Interviewer: The target is bacterial molybdopterin adenylyltransferase: MKAAVLTVSDSCAAGSRVDESGPAIVKRLTDAGWTIEETTIVPDEQVEIAGILEQWSMERHVNAIITTGGTGFSPRDVTPEATLSVVDRRAPGISEAIRLYGLNKGVPTACLSRAEAGLRATTLIVNLPGSLKAVQDGMDVLIPLLPHALEMIAGKGH

The starting minibinder is: MTLEEAFDELAEELEEIFEEHPDEPEEEFMEKLNERSKKFLEFLRRSSPSSEEERRERKKYFRRLVRAYTGVRRKYRRRKRRRR

Modelled complex:
Amino acid sequence: MKAAVLTVSDSCAAGSRVDESGPAIVKRLTDAGWTIEETTIVPDEQVEIAGILEQWSMERHVNAIITTGGTGFSPRDVTPEATLSVVDRRAPGISEAIRLYGLNKGVPTACLSRAEAGLRATTLIVNLPGSLKAVQDGMDVLIPLLPHALEMIAGKGH
Amino acid sequence: MTLEEAFDELAEELEEIFEEHPDEPEEEFMEKLNERSKKFLEFLRRSSPSSEEERRERKKYFRRLVRAYTGVRRKYRRRKRRRR
């Protein structure tokens, strides 16, 4: 199973901050047996985010894309909008489960995430918030779900 | 101005960005590409869609924007590798 990881951060893209969240996602995925096709960092620009998502799904044919950052309430936070513009179908239950997990762990601000999830052709795209803690919580939920989700995308289970 | 006319203008201007300064640094190229693309996004969003057909049409043109953008960026990176 192939994955790709996108960090969305103006400061990381400019080089003024070191990305810790992208590598944490990579580690969780590789520890679970995934192959990482590509990682990159982009600024909070909607077309640039969407361009990477489209390329990785339609040209590289990765099974899953995990994004981190750009899911809050800032005017610059546009990752959910970029994701929704790319996907063919929404998968809102994934994002809801991640928010609920954070709430159940005593993180009340988990509900402030505007993260989305959806499908572009055979690729599952999932947004995570930008903080390292939120990434680890999101991956706790996502790692067990991914194998079954990909079986469903491949047509097994209907 | 129609969506098709606005998109044709965008596509022409993205190609001009690729052609005008072949040796410019990628950061400057990407800034121009992002700035022009943002203007087209603003055009797409100038009013709320009033029907499902309008909503579908805007998504269609957003996807066309993304393809044009990534195509021009790919040409730039390929040209840059050849010049190394």

Designer: All structures and shifts in binding here come from computation, not measurement.

Interviewer: The first trial changes the binder's third helix with p.Thr70Ile. What happens?

Designer: Predicted binding is greatly improved, and this becomes the template. Threonine rests against target Gly51, while isoleucine also reaches target Gln55. Glycine has no side chain, so a larger nonpolar partner probably covers the exposed helix surface better.

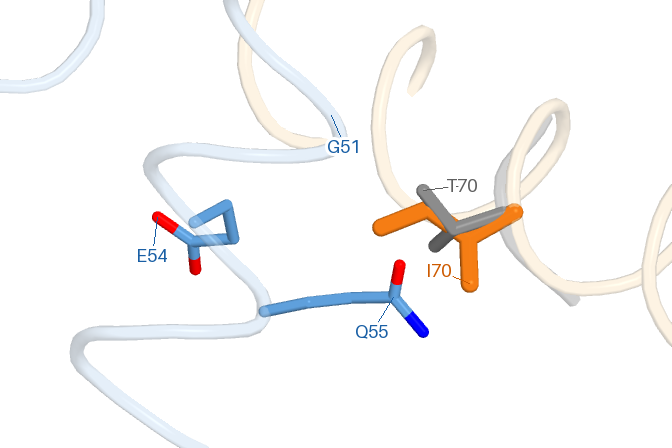
The binder's p.Thr70Ile, old side chain gray and new orange, with target Gly51, Glu54 and Gln55 in blue. Dashes in these pictures mark polar contacts in a single prediction; a bond that most other predictions lack is treated as absent in the text.

Interviewer: What about p.Arg45Tyr, p.Lys59Met and p.Tyr69Val together?

Designer: Predicted affinity falls sharply, with no reliable placement of the binder. In the template, Arg45 hydrogen-bonds to target Gln46, Lys59 to the target backbone at Leu84 and Val87, and Tyr69 covers target Val47 and Glu48. Methionine cannot donate those bonds and valine covers less, but blame cannot be assigned individually.

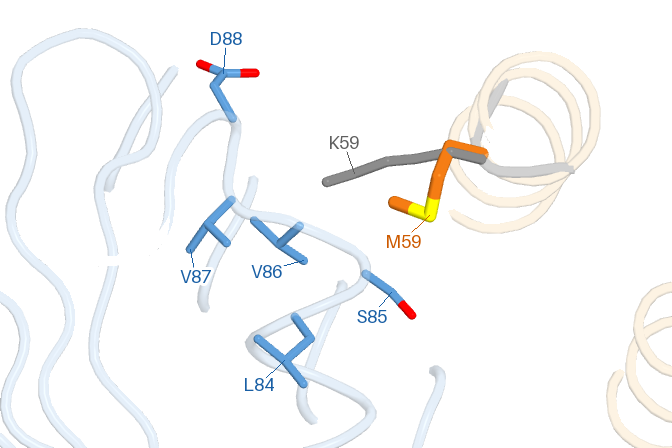
p.Lys59Met, laid onto the template's pose, beside target Leu84 through Asp88.

Interviewer: And p.Leu41Phe with p.Arg67Phe?

Designer: The pair is far less likely to bind, by the model, and its position is uncertain. The template's Leu41, in helix two, touches target Gln46, and its Arg67 forms a salt bridge with target Glu54. Crowding or lost charge pairing could be responsible.

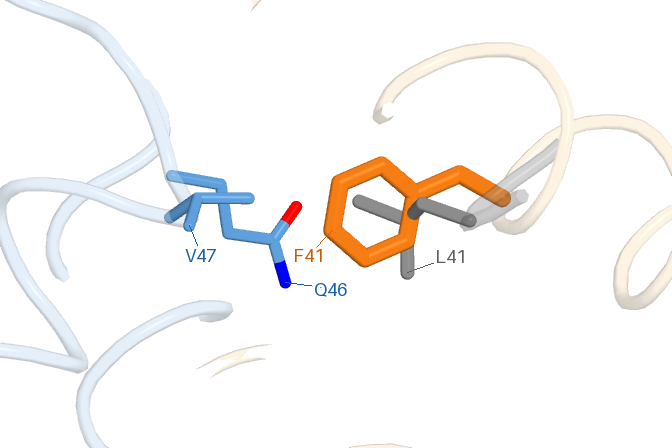
p.Leu41Phe near target Gln46 and Val47.

Interviewer: What does p.Gly71His do?

Designer: Predicted binding is essentially unchanged, so the template stays. Neither residue makes steady contact with the target, although Ile70 next door does.

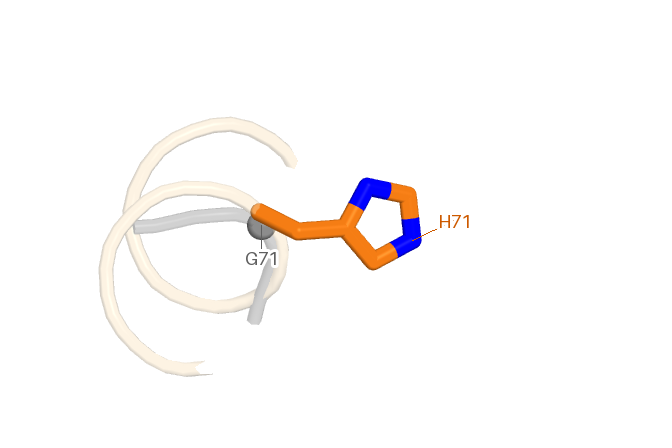
p.Gly71His, with no target residue close enough to draw.

Interviewer: How about p.Arg74Ser?

Designer: Predicted binding is weaker. Arginine makes a salt bridge with target Glu59, whereas the short, neutral serine seems unable to reach any partner.

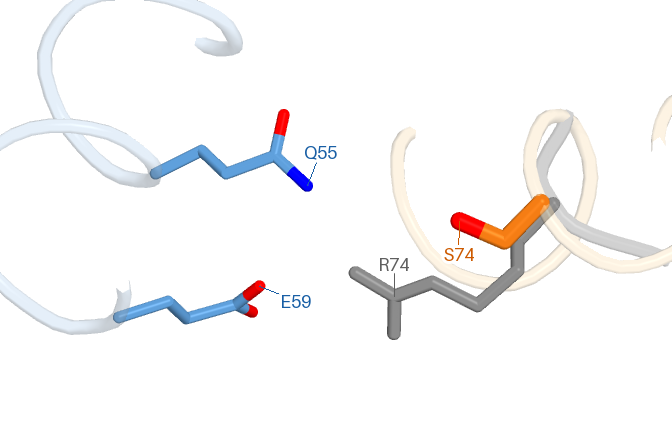
p.Arg74Ser with target Gln55 and Glu59.

Interviewer: Suppose we combine p.Arg45Leu, p.Glu54Gln and p.Phe62Tyr?

Designer: Predicted affinity drops steeply, and no dependable pose emerges. Leucine cannot keep Arg45's hydrogen bond to target Gln46. The binder's own Glu54 has no steady target contact to lose, while its Phe62 nestles against target Gln46, Ala50 and Ser85. The effects cannot be separated.

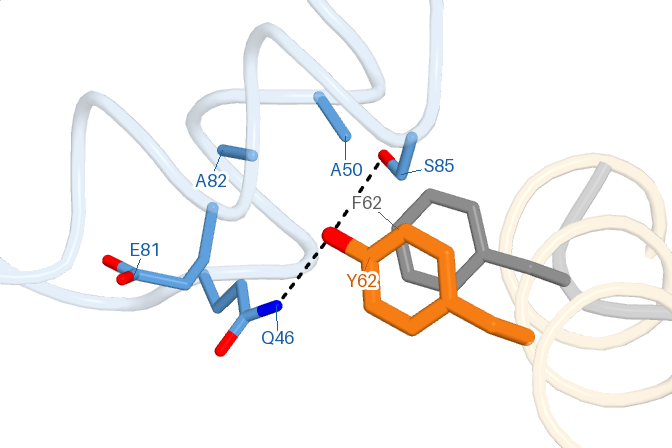
p.Phe62Tyr among target Gln46, Ala50, Glu81, Ala82 and Ser85.

Interviewer: What if p.Leu41Phe comes with p.Arg67Glu?

Designer: Predicted binding is much weaker, without a trustworthy placement. Glutamate would put a negative charge near target Glu54, Arg67's partner. Both trials with Phe41 fare badly, suggesting crowding at target Gln46, but both also remove Arg67.

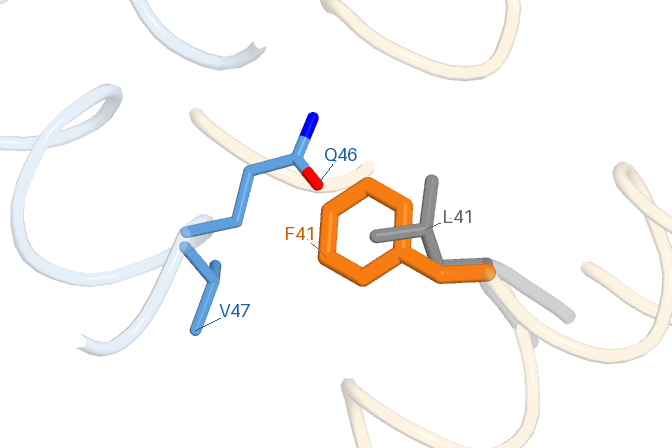
p.Leu41Phe beside target Gln46 and Val47.

Interviewer: Next, p.Tyr69Phe and p.Arg73Lys?

Designer: Predicted affinity rises substantially, and both enter the template. Phenylalanine keeps tyrosine's contacts with target Val47 and Glu48. Lysine gives up arginine's hydrogen bond to target Gln55 and only grazes target Ile52. Shedding a hydroxyl may make the ring easier to bury, but the contacts don't explain the gain.

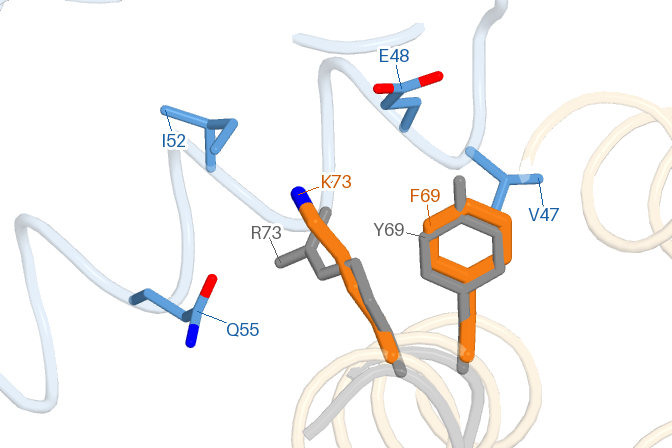
p.Tyr69Phe and p.Arg73Lys with target Val47, Glu48, Ile52 and Gln55.

Interviewer: How does p.Phe62Trp fare?

Designer: Predicted binding is greatly reduced. Tryptophan touches the same target residues, Gln46, Ala50 and Ser85, but the binder's Lys59 loses its contact with Ser85. The larger ring may disturb the fit nearby.

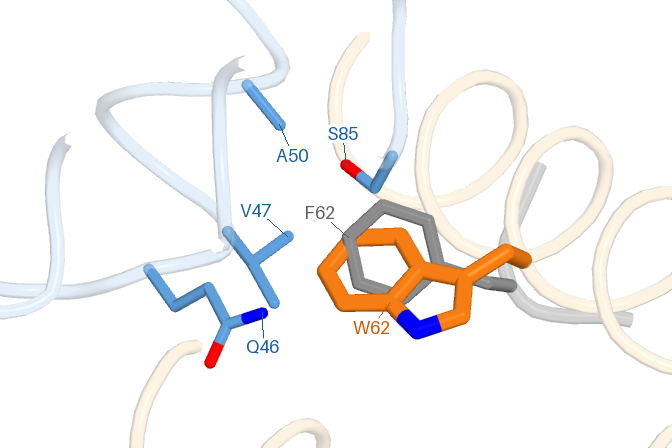
p.Phe62Trp with target Gln46, Val47, Ala50 and Ser85.

Interviewer: And p.Val66Ala?

Designer: Predicted affinity holds about level, and the template keeps valine. Alanine retains target Ala50 but lets go of target Glu54, as does the binder's Ile70. Neighbors seem to compensate: Arg63, Arg67 and Ile70 now lean on target Arg120, Glu54 and Ile52, respectively.

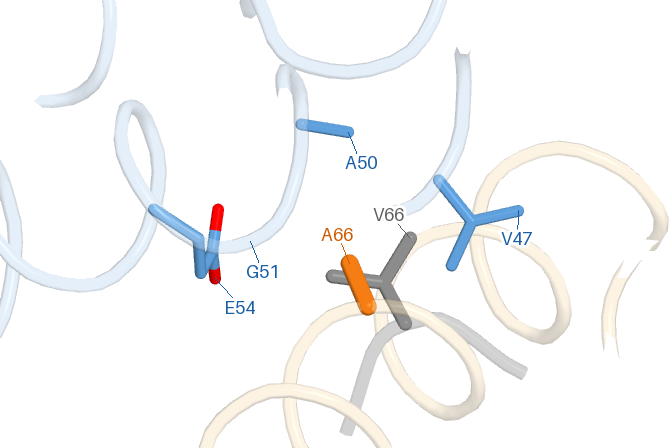
p.Val66Ala facing target Val47, Ala50, Gly51 and Glu54.

Interviewer: What follows from p.Arg63Glu plus p.Arg67Val?

Designer: The model finds binding far less likely and cannot settle on a pose. The template's Arg63 bonds to the backbone of target Val86 and pairs with target Asp88, while Arg67 pairs with target Glu54. Both arginines lie near target Arg120, but relieving that repulsion apparently cannot repay the lost bonds.

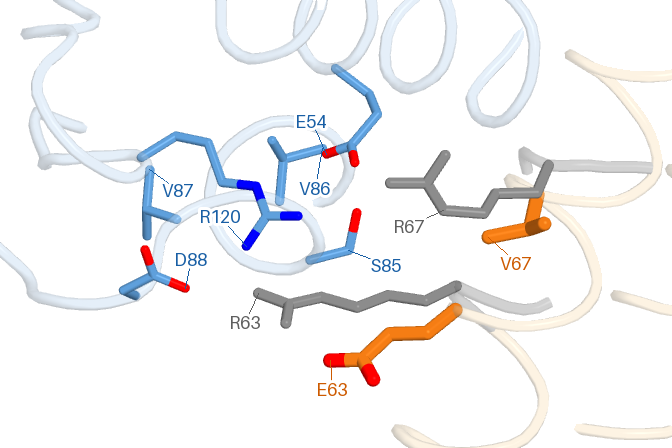
p.Arg63Glu and p.Arg67Val with target Glu54, Val86, Asp88 and Arg120.

Interviewer: Take p.Phe62Gln with p.Val66Arg.

Designer: Predicted affinity falls. Arg66 gains a salt bridge to target Glu54 and hydrogen bonds to target Ser85, but sits near positive target Arg120. Gln62 loses the ring's contacts with target Gln46 and Ala50, and the binder's Arg63 loses its backbone bond. New polar bonds need not mean a net gain.

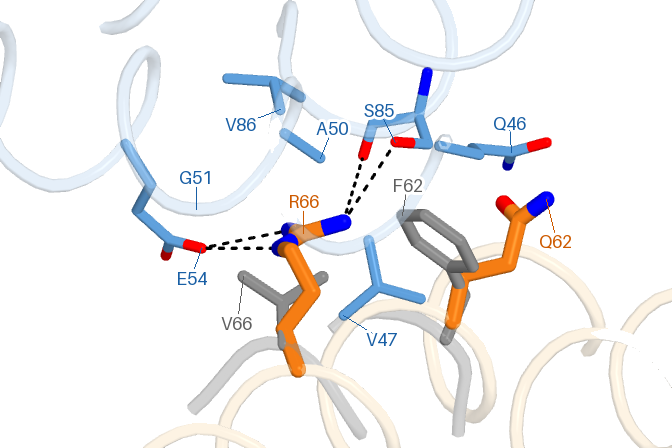
p.Val66Arg and p.Phe62Gln with target Gln46, Ala50, Glu54 and Ser85.

Interviewer: What about p.Lys32Arg, p.Arg67Leu and p.Arg74Gln?

Designer: Predicted binding is reduced. Binder position 32 has no steady target contact either way. The salt bridges to target Glu54 and Glu59 give way to glancing touches, and the binder's Lys59 slips from target Leu84 and Ser85. These losses may add up.

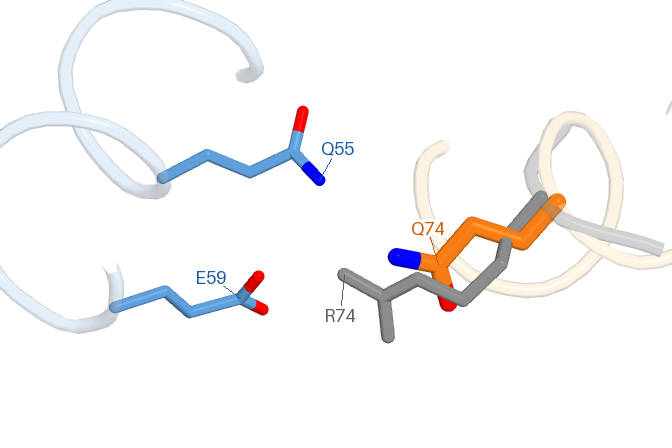
p.Arg74Gln near target Gln55 and Glu59.

Interviewer: And p.Arg63Thr alone?

Designer: Predicted binding weakens. Threonine abandons the bonds to target Val86 and Asp88, and the binder's Lys59 again loses target Leu84 and Ser85. Arginine's reach and charge seem to steady this whole patch.

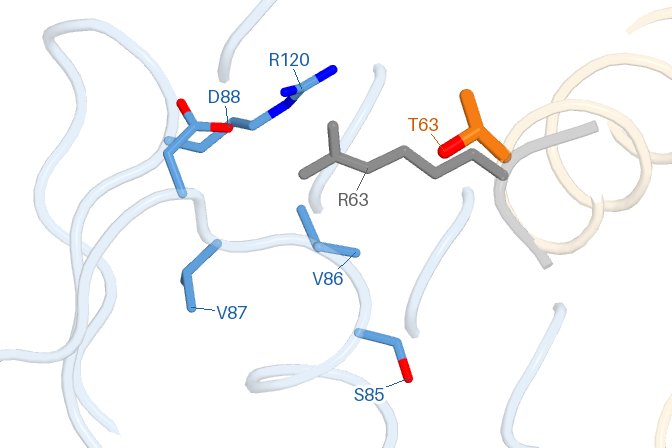
p.Arg63Thr opposite target Ser85 through Asp88 and Arg120.

Interviewer: What does p.Phe69Pro bring?

Designer: A large fall in predicted affinity, with no credible pose. Proline removes the ring covering target Val47 and Glu48 and, lacking a backbone NH, probably distorts helix three.

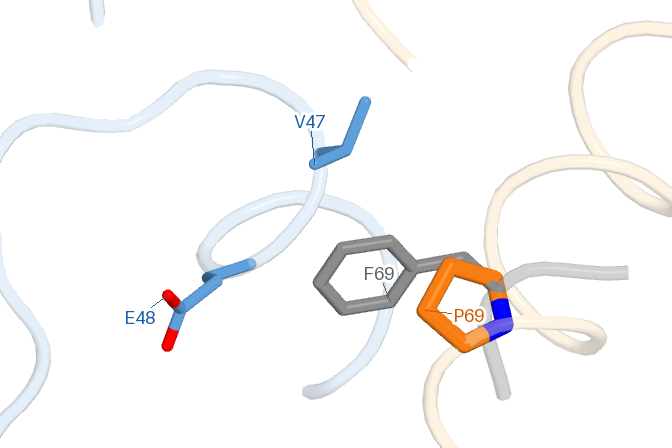
p.Phe69Pro with target Val47 and Glu48.

Interviewer: How about p.Lys59Val?

Designer: Predicted binding is far weaker, and the binder docks differently, with valine against target Glu54, Met58 and Glu59. Lysine's amine bonds to the target backbone at Leu84 and Val87, which valine's side chain cannot do. Those bonds probably help fix the orientation.

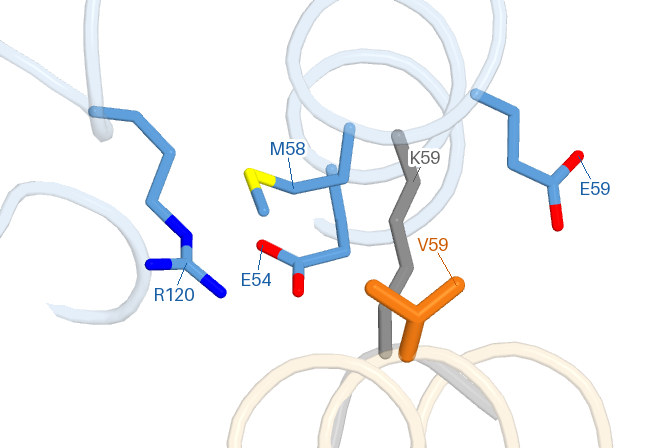
p.Lys59Val, with the old binder laid onto the new pose, near target Glu54, Met58, Glu59 and Arg120.

Interviewer: What if p.Phe62Tyr, p.Val66Ala and p.Arg74Gln come together?

Designer: Predicted binding is stronger, and this becomes the template. Tyr62 keeps only target Ser85, Ala66 keeps target Ala50, and Gln74 trades the salt bridge with target Glu59 for a hydrogen bond to target Gln55. The binder's Arg63 also settles against target Val86 and Arg120. Each change has appeared in a neutral or unfavorable trial, so context seems to matter; perhaps alanine makes room for tyrosine.

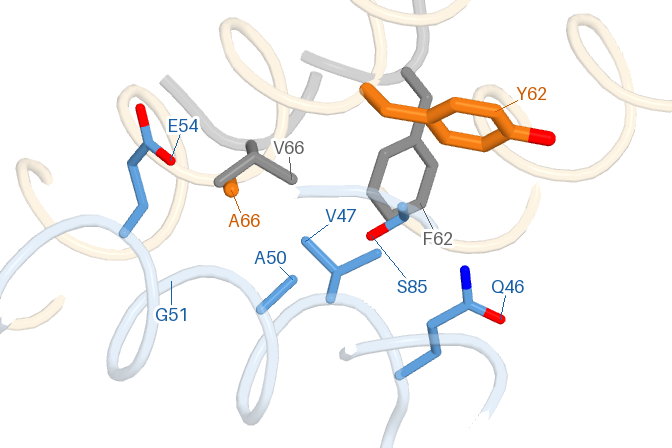
p.Val66Ala and p.Phe62Tyr with target Gln46, Ala50, Glu54 and Ser85.

Interviewer: And p.His21Lys, p.Met30His and p.Arg77Glu?

Designer: Predicted affinity falls a long way. Binder positions 21 and 77 make no steady target contact before or after. His30 keeps methionine's contact with target Glu48, adds a hydrogen bond to it and touches target Pro43, while the binder's Asn34 loses its bond to Glu48. That exchange hardly explains so large a drop.

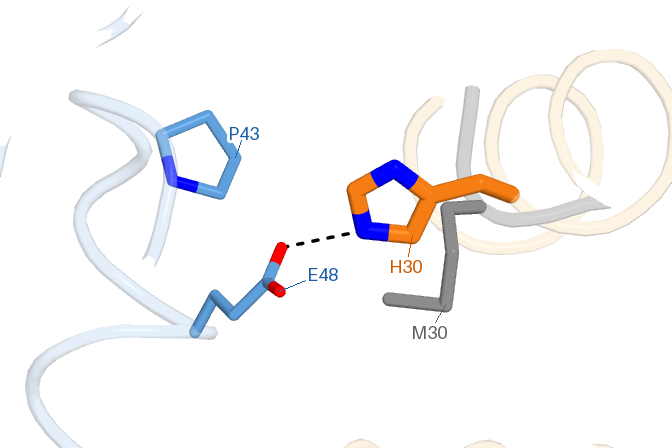
p.Met30His with target Pro43 and Glu48.

Interviewer: Which design comes out best overall?

Designer: The one carrying p.Phe62Tyr, p.Val66Ala, p.Tyr69Phe, p.Thr70Ile, p.Arg73Lys and p.Arg74Gln. Its predicted binding is far stronger than the start's, with a confidently modelled interface: MTLEEAFDELAEELEEIFEEHPDEPEEEFMEKLNERSKKFLEFLRRSSPSSEEERRERKKYYRRLARAFIGVKQKYRRRKRRRR

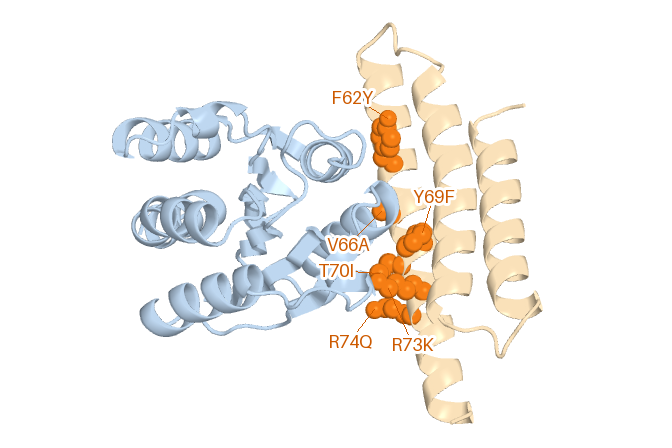
The final complex, target pale blue and binder pale orange, with side chains that differ from the start as orange spheres.

Interviewer: What does this target want from a binder?

Designer: The predictions favor nonpolar cover along the target helix from Val47 to Ile52: binder Leu65, a ring at 69, a small residue at 66 and, most clearly, isoleucine at 70. Position 62 accepts phenylalanine or, in the final combination, tyrosine.

Around that core, they favor long, positive side chains: Lys59 and Arg63 for the target stretch from Leu84 to Asp88, and probably Arg67 for target Glu54. Position 74 seems to need a polar side chain long enough to reach target Gln55 or Glu59. Helix two's Asn34, Lys38, Leu41 and Arg45 meet target Glu45 through Glu48, though none is tested alone.

They argue against tryptophan at 62, proline at 69, short side chains at 59, 63 or 74 and, less certainly, phenylalanine at 41.